Mutating a nanobody against a helix-turn-helix DNA binding domain protein

The site on this helix-turn-helix DNA binding domain protein posed a mixed chemical problem. Its helices exposed greasy and aromatic side chains close to several arginines and an aspartate, so a binder had to cover nonpolar surface while accommodating charge. All structures and binding outcomes here were computer predictions, and none was measured.

Target sequence: MLCKLTTIKELDELPDGTTIEIEDRRGTRLYKEAGHWRSPTKTATQNMIAYVNVRRWGVTVIERGPSK

Starting nanobody: QVQLQESGGGLVQAGGSLRLSCAASGNIDGIHARGWYRQAPGKERELVASIYRDGEIFYADSVKGRFTISRDNAKNTVYLQMNSLKPEDTAVYYCAAVRRIFVYRGRREPDDKMYWGQGTQVTVSS

Predicted complex (target, then binder):
Amino acid sequence: MLCKLTTIKELDELPDGTTIEIEDRRGTRLYKEAGHWRSPTKTATQNMIAYVNVRRWGVTVIERGPSK
Amino acid sequence: QVQLQESGGGLVQAGGSLRLSCAASGNIDGIHARGWYRQAPGKERELVASIYRDGEIFYADSVKGRFTISRDNAKNTVYLQMNSLKPEDTAVYYCAAVRRIFVYRGRREPDDKMYWGQGTQVTVSS
Repeated sequence: MLCKLTTIKELDELPDGTTIEIEDRRGTRLYKEAGHWRSPTKTATQNMIAYVNVRRWGVTVIERGPSK
Repeated sequence: QVQLQESGGGLVQAGGSLRLSCAASGNIDGIHARGWYRQAPGKERELVASIYRDGEIFYADSVKGRFTISRDNAKNTVYLQMNSLKPEDTAVYYCAAVRRIFVYRGRREPDDKMYWGQGTQVTVSS
């Protein structure tokens, strides 16, 4: 499924457990846990990186977390 | 290459207010977003509020209605006005900036780089 998101609001509304891929040339992936976007290789949540890039290039939902 | 300097932390009673400031200097032309993170003991550094070049603002749910981010572009400074403070707001607060970098195909730098200040302690006593 190709679902390209372009706004911070859309990212903020995704449920925990969601994985996204930033549509940059590097294919950066982030997952949502406890209301924050995370990377397994970083110690700070990546929300600002996600929010800059969703507006710049968009992101694709790779796997949507369970509803609620 | 980007320097961020926080000020304004301290000790305050629950229900009180503080205003944090963060001045940016150095190579600031590429900064696309600025914000505030916080780190409570035993937790990871998490976003509190952010403001983007076009003026769009994001707040974490835990601070909505109580905290206000703002900026003064002439001073290259962002502020966090923290009202109705609670003991759970106790943390080291970090100024953050995202600098956009041109993306190269191949082996070059990441397309975005995050910069941090030194941190300022905010302690909210009950």

Residues were numbered sequentially along each chain, without an antibody numbering scheme. Mutations were all in the binder, and each mutant was built on the current lead, initially the starting design.

Judged against that design, glycine 35 to valine with tyrosine 52 to glutamate conferred greatly diminished predicted binding. No reliable complex emerged. Gly35 in CDR1 had grazed the target's Met48, while Tyr52 in CDR2 had packed against the target's Ile8, Tyr51 and Val52. Crowding at the first position or a charge replacing the ring at the second could have been responsible.

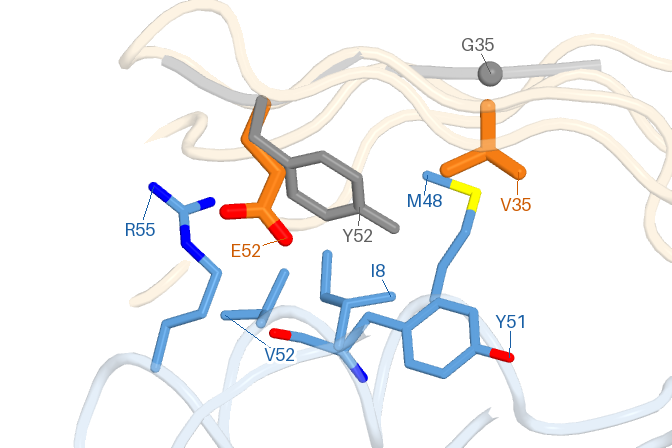
Glycine 35 to valine and tyrosine 52 to glutamate, overlaid on the earlier pose near target Ile8, Met48, Tyr51 and Val52, with old side chains gray, new ones orange and target residues blue. These views use one predicted model apiece and draw its polar contacts as dashes; only those that persist from model to model count as bonds in the text.

When alanine 33 to valine and arginine 105 to glutamate were introduced, the predicted verdict was severe impairment, with no dependable pose. Ala33 in CDR1 had lightly touched the target's Met48 and Val52, and Arg105 in CDR3 had no stable contact. These sparse contacts did not explain the loss.

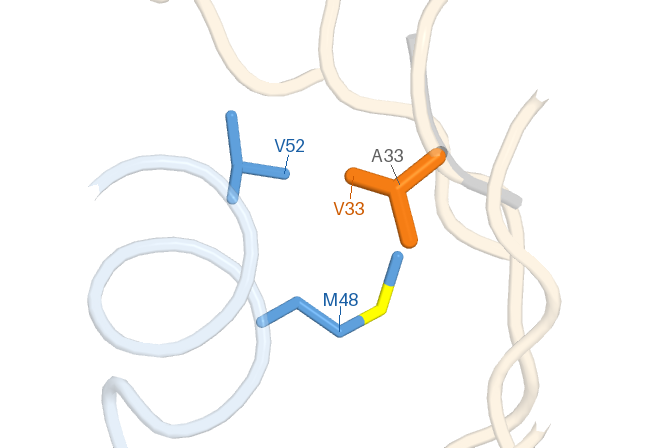
Alanine 33 to valine, overlaid on the earlier pose beside target Met48 and Val52.

The binder with arginine 100 to serine and proline 110 to serine, both in CDR3, was predicted to be comparable to the current lead and was not kept. Arg100 had lain against the target's Arg56, like charge beside like charge, whereas serine hydrogen-bonded to it. Position 110 skimmed the target's Arg26 either way. Framework contacts with the target's Ala44 and Thr45 were lost, perhaps offsetting the electrostatic relief.

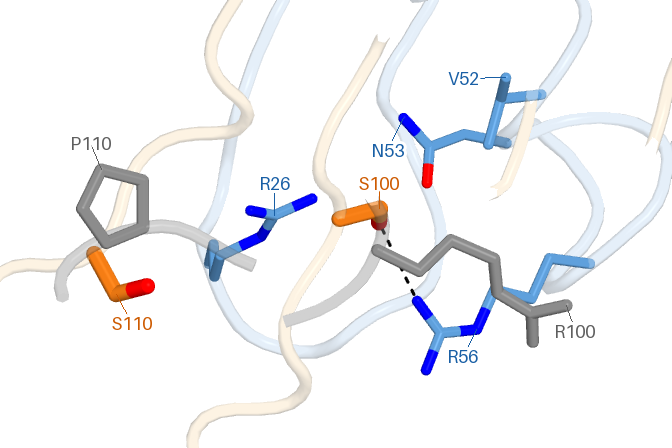
Arginine 100 to serine and proline 110 to serine, with target Arg26 and Arg56.

Relative to the current lead, histidine 32 to glutamate with phenylalanine 58 to arginine improved predicted binding. In CDR2, Phe58 had rested against the target's Asp12 and Tyr51. Arginine kept the Tyr51 contact, reached the target's Ile8 and formed a salt bridge with Asp12, its long stem and charged tip suiting this mixed surface. In CDR1, Glu32 packed on the target's Val52, which histidine had only brushed. The binder's Glu46 lost its salt bridge to the target's Arg38. Neither mutation could be credited alone, and both were carried forward.

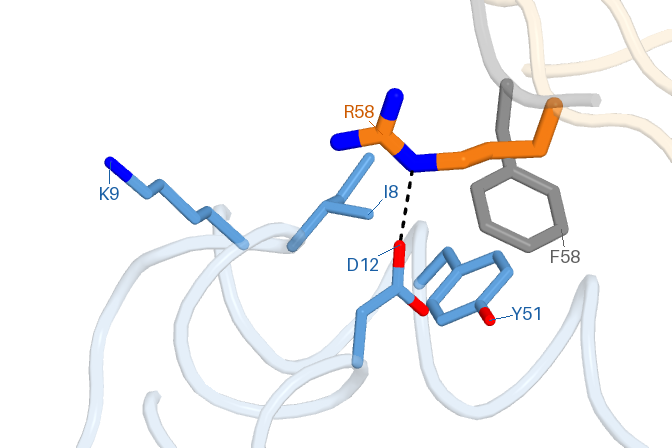
Phenylalanine 58 to arginine, with target Ile8, Lys9, Asp12 and Tyr51.

With glycine 35 to phenylalanine and serine 50 to tyrosine, binding was predicted to be badly impaired, and no credible pose was found. Both small residues had been next to the target's Met48, with Ser50 of CDR2 packed against it. Two aromatic rings probably left the methionine too little room.

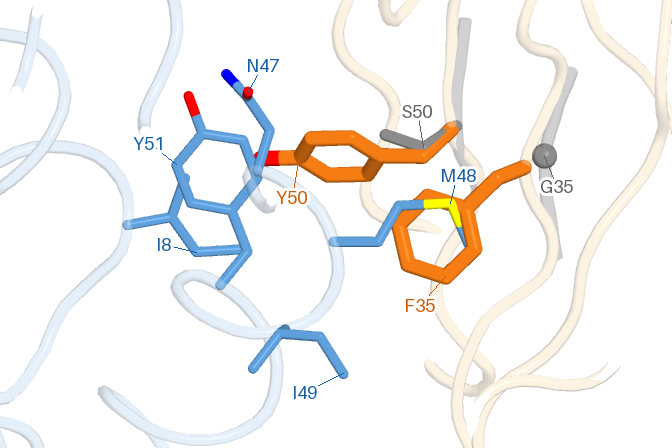
Glycine 35 to phenylalanine and serine 50 to tyrosine, overlaid on the earlier pose around target Met48 and Tyr51.

The mutant carrying isoleucine 101 to leucine and proline 110 to serine was a comparable predicted hit, so the current lead stayed. Position 101 in CDR3 kept its backbone hydrogen bond to the target's Arg56. Position 110 lost its backbone bond to the target's Arg26, but the binder's Arg108 gained one, which may have compensated.

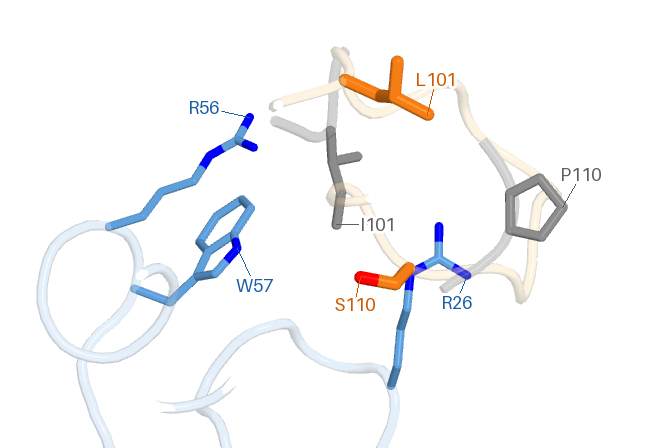
Isoleucine 101 to leucine and proline 110 to serine, with target Arg26, Arg56 and Trp57.

Glutamate 109 to arginine with aspartate 111 to serine sharply diminished predicted binding and left no trustworthy pose. Glu109 had been at the fringe of the target's Arg26, and Asp111 had formed a salt bridge with it. Removing two CDR3 acids and adding a base plausibly made the loop a poor partner for this arginine-rich edge.

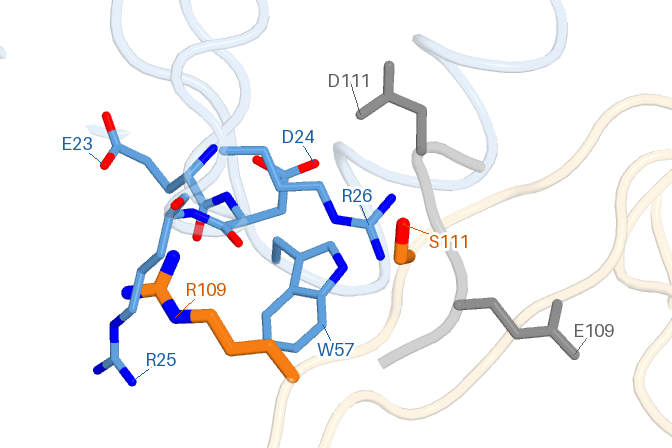
Glutamate 109 to arginine and aspartate 111 to serine, overlaid on the earlier pose near target Arg25, Arg26 and Trp57.

When alanine 33 to valine was introduced alone, the predicted verdict was impairment. Valine packed on the target's Met48 and Val52 more fully than alanine had, but the binder's Tyr52 lost its contact with Val52, and Pro110 lost its bond to the target's Arg26. Branching close to the backbone may have displaced neighboring residues.

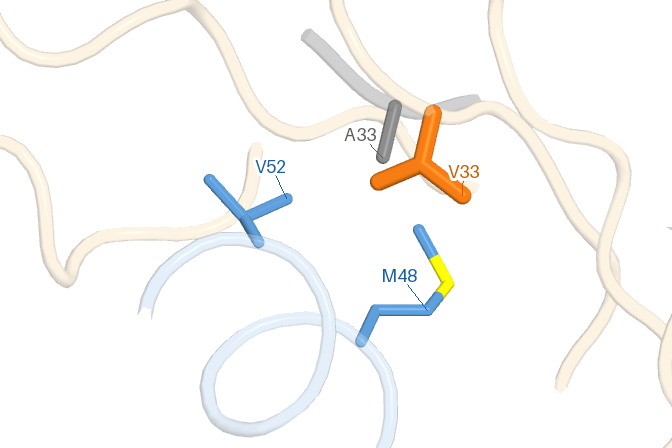
Alanine 33 to valine, with target Met48 and Val52.

The binder with glycine 35 to arginine was a far weaker predicted hit, without a convincing pose. This single mutation showed that a change here was enough to disrupt the modelled complex. A long, charged side chain presumably could not fit where glycine had just cleared the target's Met48.

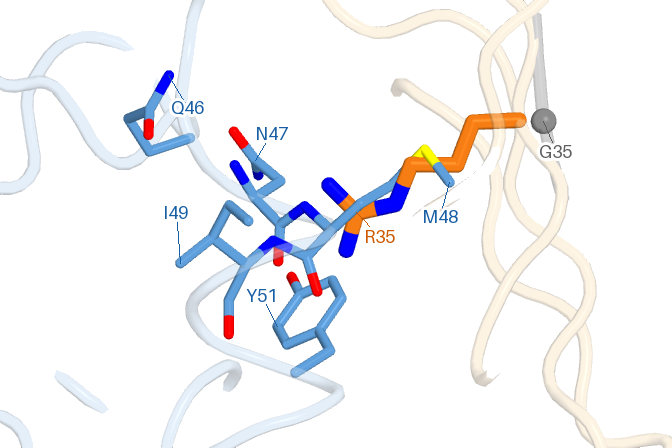
Glycine 35 to arginine, overlaid on the earlier pose near target Asn47, Met48 and Ile49.

Against the current lead, aspartate 54 to tyrosine with isoleucine 101 to threonine reduced predicted binding. Asp54 in CDR2 had formed a salt bridge with the target's Arg55, while tyrosine merely lay against it. Thr101 lacked the earlier backbone bond to the target's Arg56, and the binder's Tyr52 came away from the target's Ile8. Either lost polar link could have mattered.

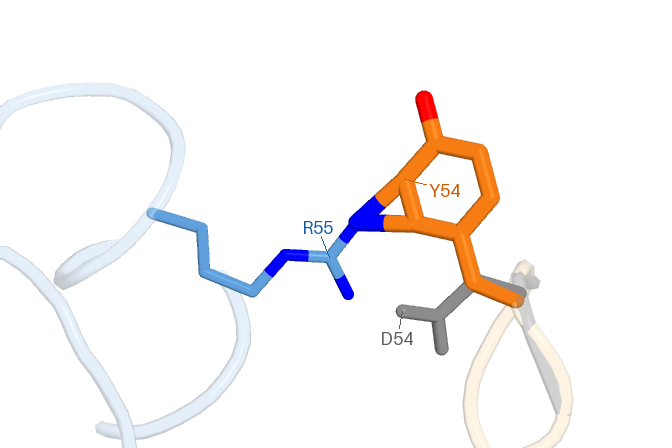
Aspartate 54 to tyrosine, with target Arg55.

With alanine 96 to glycine, at the base of CDR3, the prediction was impaired binding. Both residues only grazed the target's Met48, but framework Tyr37 stopped packing on the target's Thr45. The alanine methyl may have supported the surrounding surface or stiffened the backbone.

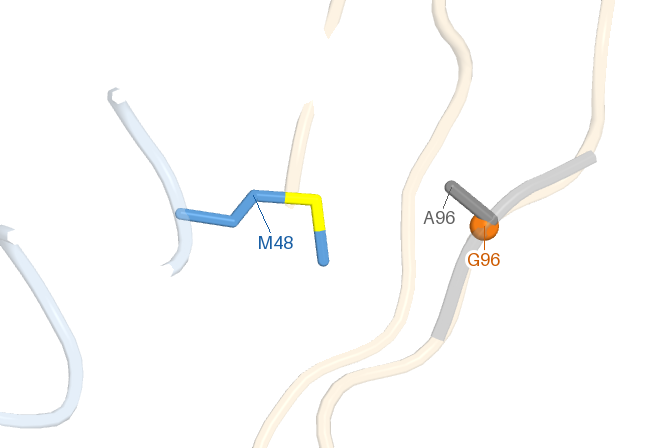
Alanine 96 to glycine, with target Met48.

The binder with alanine 33 to leucine was a stronger predicted hit and became the current lead. Where alanine had skimmed the target's Met48 and Val52, leucine packed on both and on the target's Tyr51. Nearby contacts shifted, with the binder's Leu47 gaining Tyr51 and its Tyr52 trading Tyr51 for the target's Arg55. Leucine branches one carbon farther out than valine, which probably let it reach the nonpolar patch without crowding near the backbone.

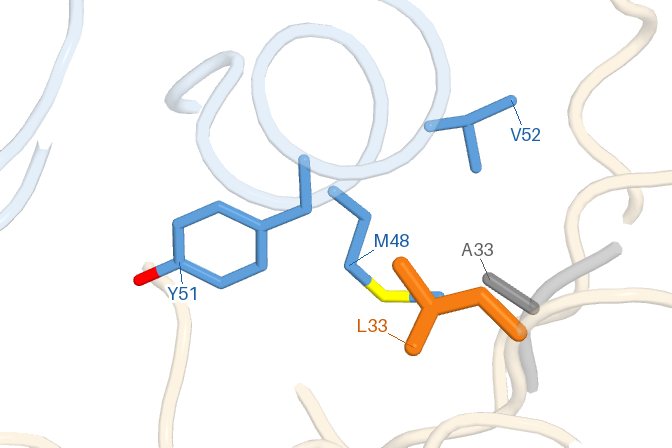
Alanine 33 to leucine, with target Met48, Tyr51 and Val52.

Compared with this new lead, tyrosine 52 to glutamate with arginine 100 to tyrosine lowered predicted binding. Glu52 gained a salt bridge to the target's Arg55 but gave up the ring's packing on the target's Ile8 and Val52. Tyr100 stayed against the target's Arg56 without the like-charge repulsion. The lost nonpolar cover seemed to outweigh both electrostatic gains.

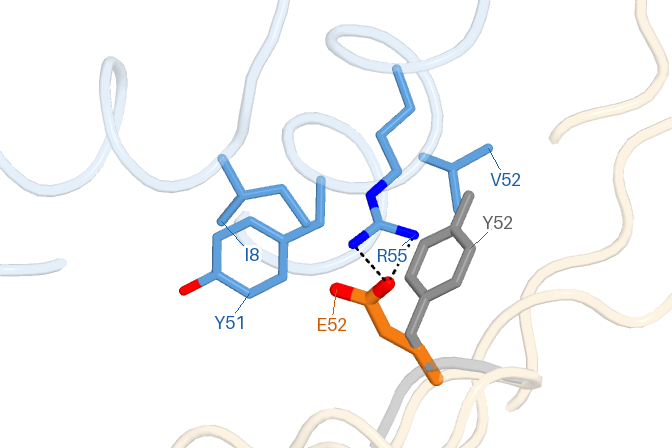
Tyrosine 52 to glutamate, with target Ile8, Tyr51, Val52 and Arg55.

When glutamate 56 to aspartate and phenylalanine 102 to tryptophan were introduced, the predicted verdict was improvement, and both were carried forward. The contacts offered little explanation. The shorter acid in CDR2 lost its salt bridge to the target's Arg55 and its packing on the target's Ile8, and neither ring at position 102 in CDR3 held a stable contact. The binder's Asp112 did gain packing on the target's Ile49, so an indirect loop adjustment was possible.

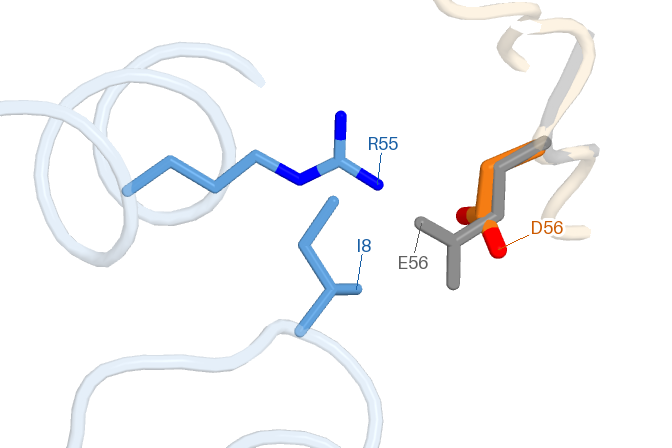
Glutamate 56 to aspartate, with target Ile8 and Arg55.

The mutant with tyrosine 52 to tryptophan and arginine 108 to isoleucine was a much weaker predicted hit. Tryptophan kept the tyrosine's contacts and added the target's Tyr51. In CDR3, however, Arg108 had packed on the target's Trp57, while isoleucine only brushed the target's Arg25. The binder's Glu32, Arg99 and Ile101 also lost contacts with the target's Arg56. Either the larger ring or the missing arginine might have unseated that edge.

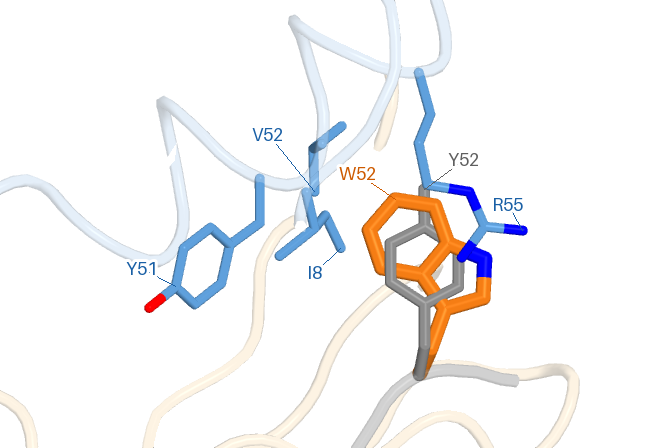
Tyrosine 52 to tryptophan, with target Ile8, Tyr51, Val52 and Arg55.

Judged against the current lead, aspartate 54 to glutamate with alanine 96 to glutamate greatly diminished predicted binding, leaving no reliable complex. The first mutation lengthened the acid paired with the target's Arg55. The second put bulk and charge where alanine now packed on the target's Met48, and seemed the likelier cause, though it was not tested alone.

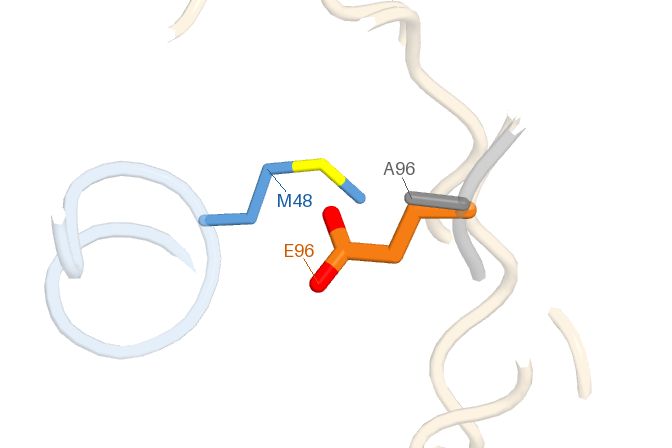
Alanine 96 to glutamate, overlaid on the earlier pose beside target Met48.

With glycine 35 to asparagine and arginine 58 to phenylalanine, the predicted verdict was severe impairment, again without a dependable pose. Phenylalanine could not keep Arg58's salt bridge to the target's Asp12, but it had been tolerated in the starting design. Suspicion therefore fell more on asparagine crowding the target's Met48.

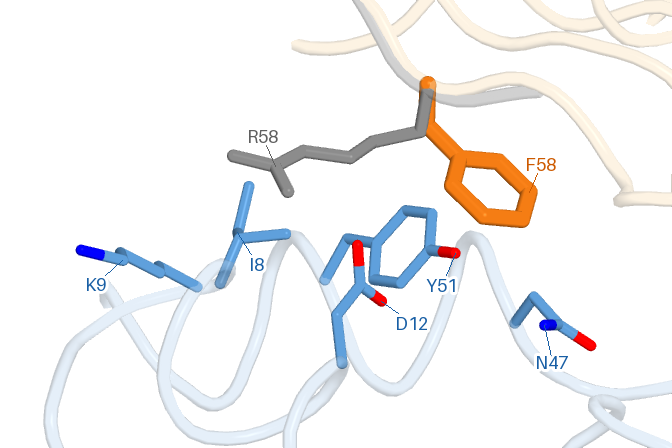
Glycine 35 to asparagine and arginine 58 to phenylalanine, overlaid on the earlier pose near target Ile8, Asp12, Asn47 and Tyr51.

The best design combined histidine 32 to glutamate, alanine 33 to leucine, glutamate 56 to aspartate, phenylalanine 58 to arginine and phenylalanine 102 to tryptophan. It was predicted to bind far better than the start, with a confidently modelled interface.

Final nanobody: QVQLQESGGGLVQAGGSLRLSCAASGNIDGIELRGWYRQAPGKERELVASIYRDGDIRYADSVKGRFTISRDNAKNTVYLQMNSLKPEDTAVYYCAAVRRIWVYRGRREPDDKMYWGQGTQVTVSS

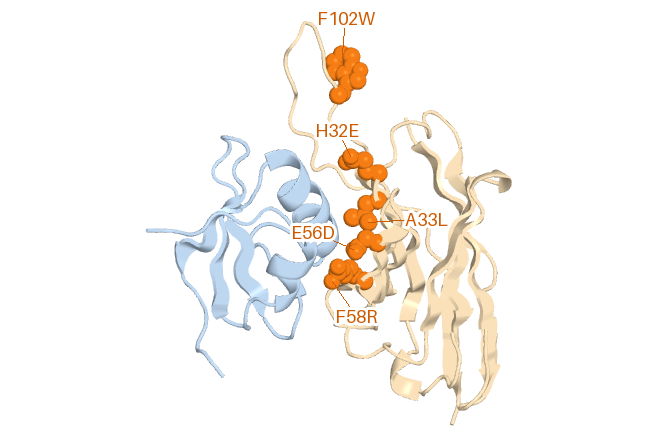
The whole final complex, with the target pale blue, the binder pale orange and the side chains differing from the start as orange spheres.

Overall, the predictions favored a close nonpolar fit around the target's Met48, Ile49, Tyr51 and Val52, supplied by the binder's Leu33, Tyr37, Leu47, Tyr52, Val98 and Met114. Position 33 did better with leucine than with alanine or valine. Small residues suited the space beside Met48: glycine at 35, serine at 50 and alanine at 96. Framework Tyr37, Arg45 and Leu47 hydrogen-bonded to the target's Thr45.

Around that core, the predictions favored complementary charges. The binder's Glu32, Glu44, Asp54 and Asp112 paired with the target's Arg56, Arg38, Arg55 and Arg26, respectively, while binder Arg58 met target Asp12 and binder Arg108 lay on target Trp57. They argued against any side chain at position 35 and, less certainly because the mutations came in pairs, against replacing Tyr52, putting charge at 96 or stripping acids from CDR3.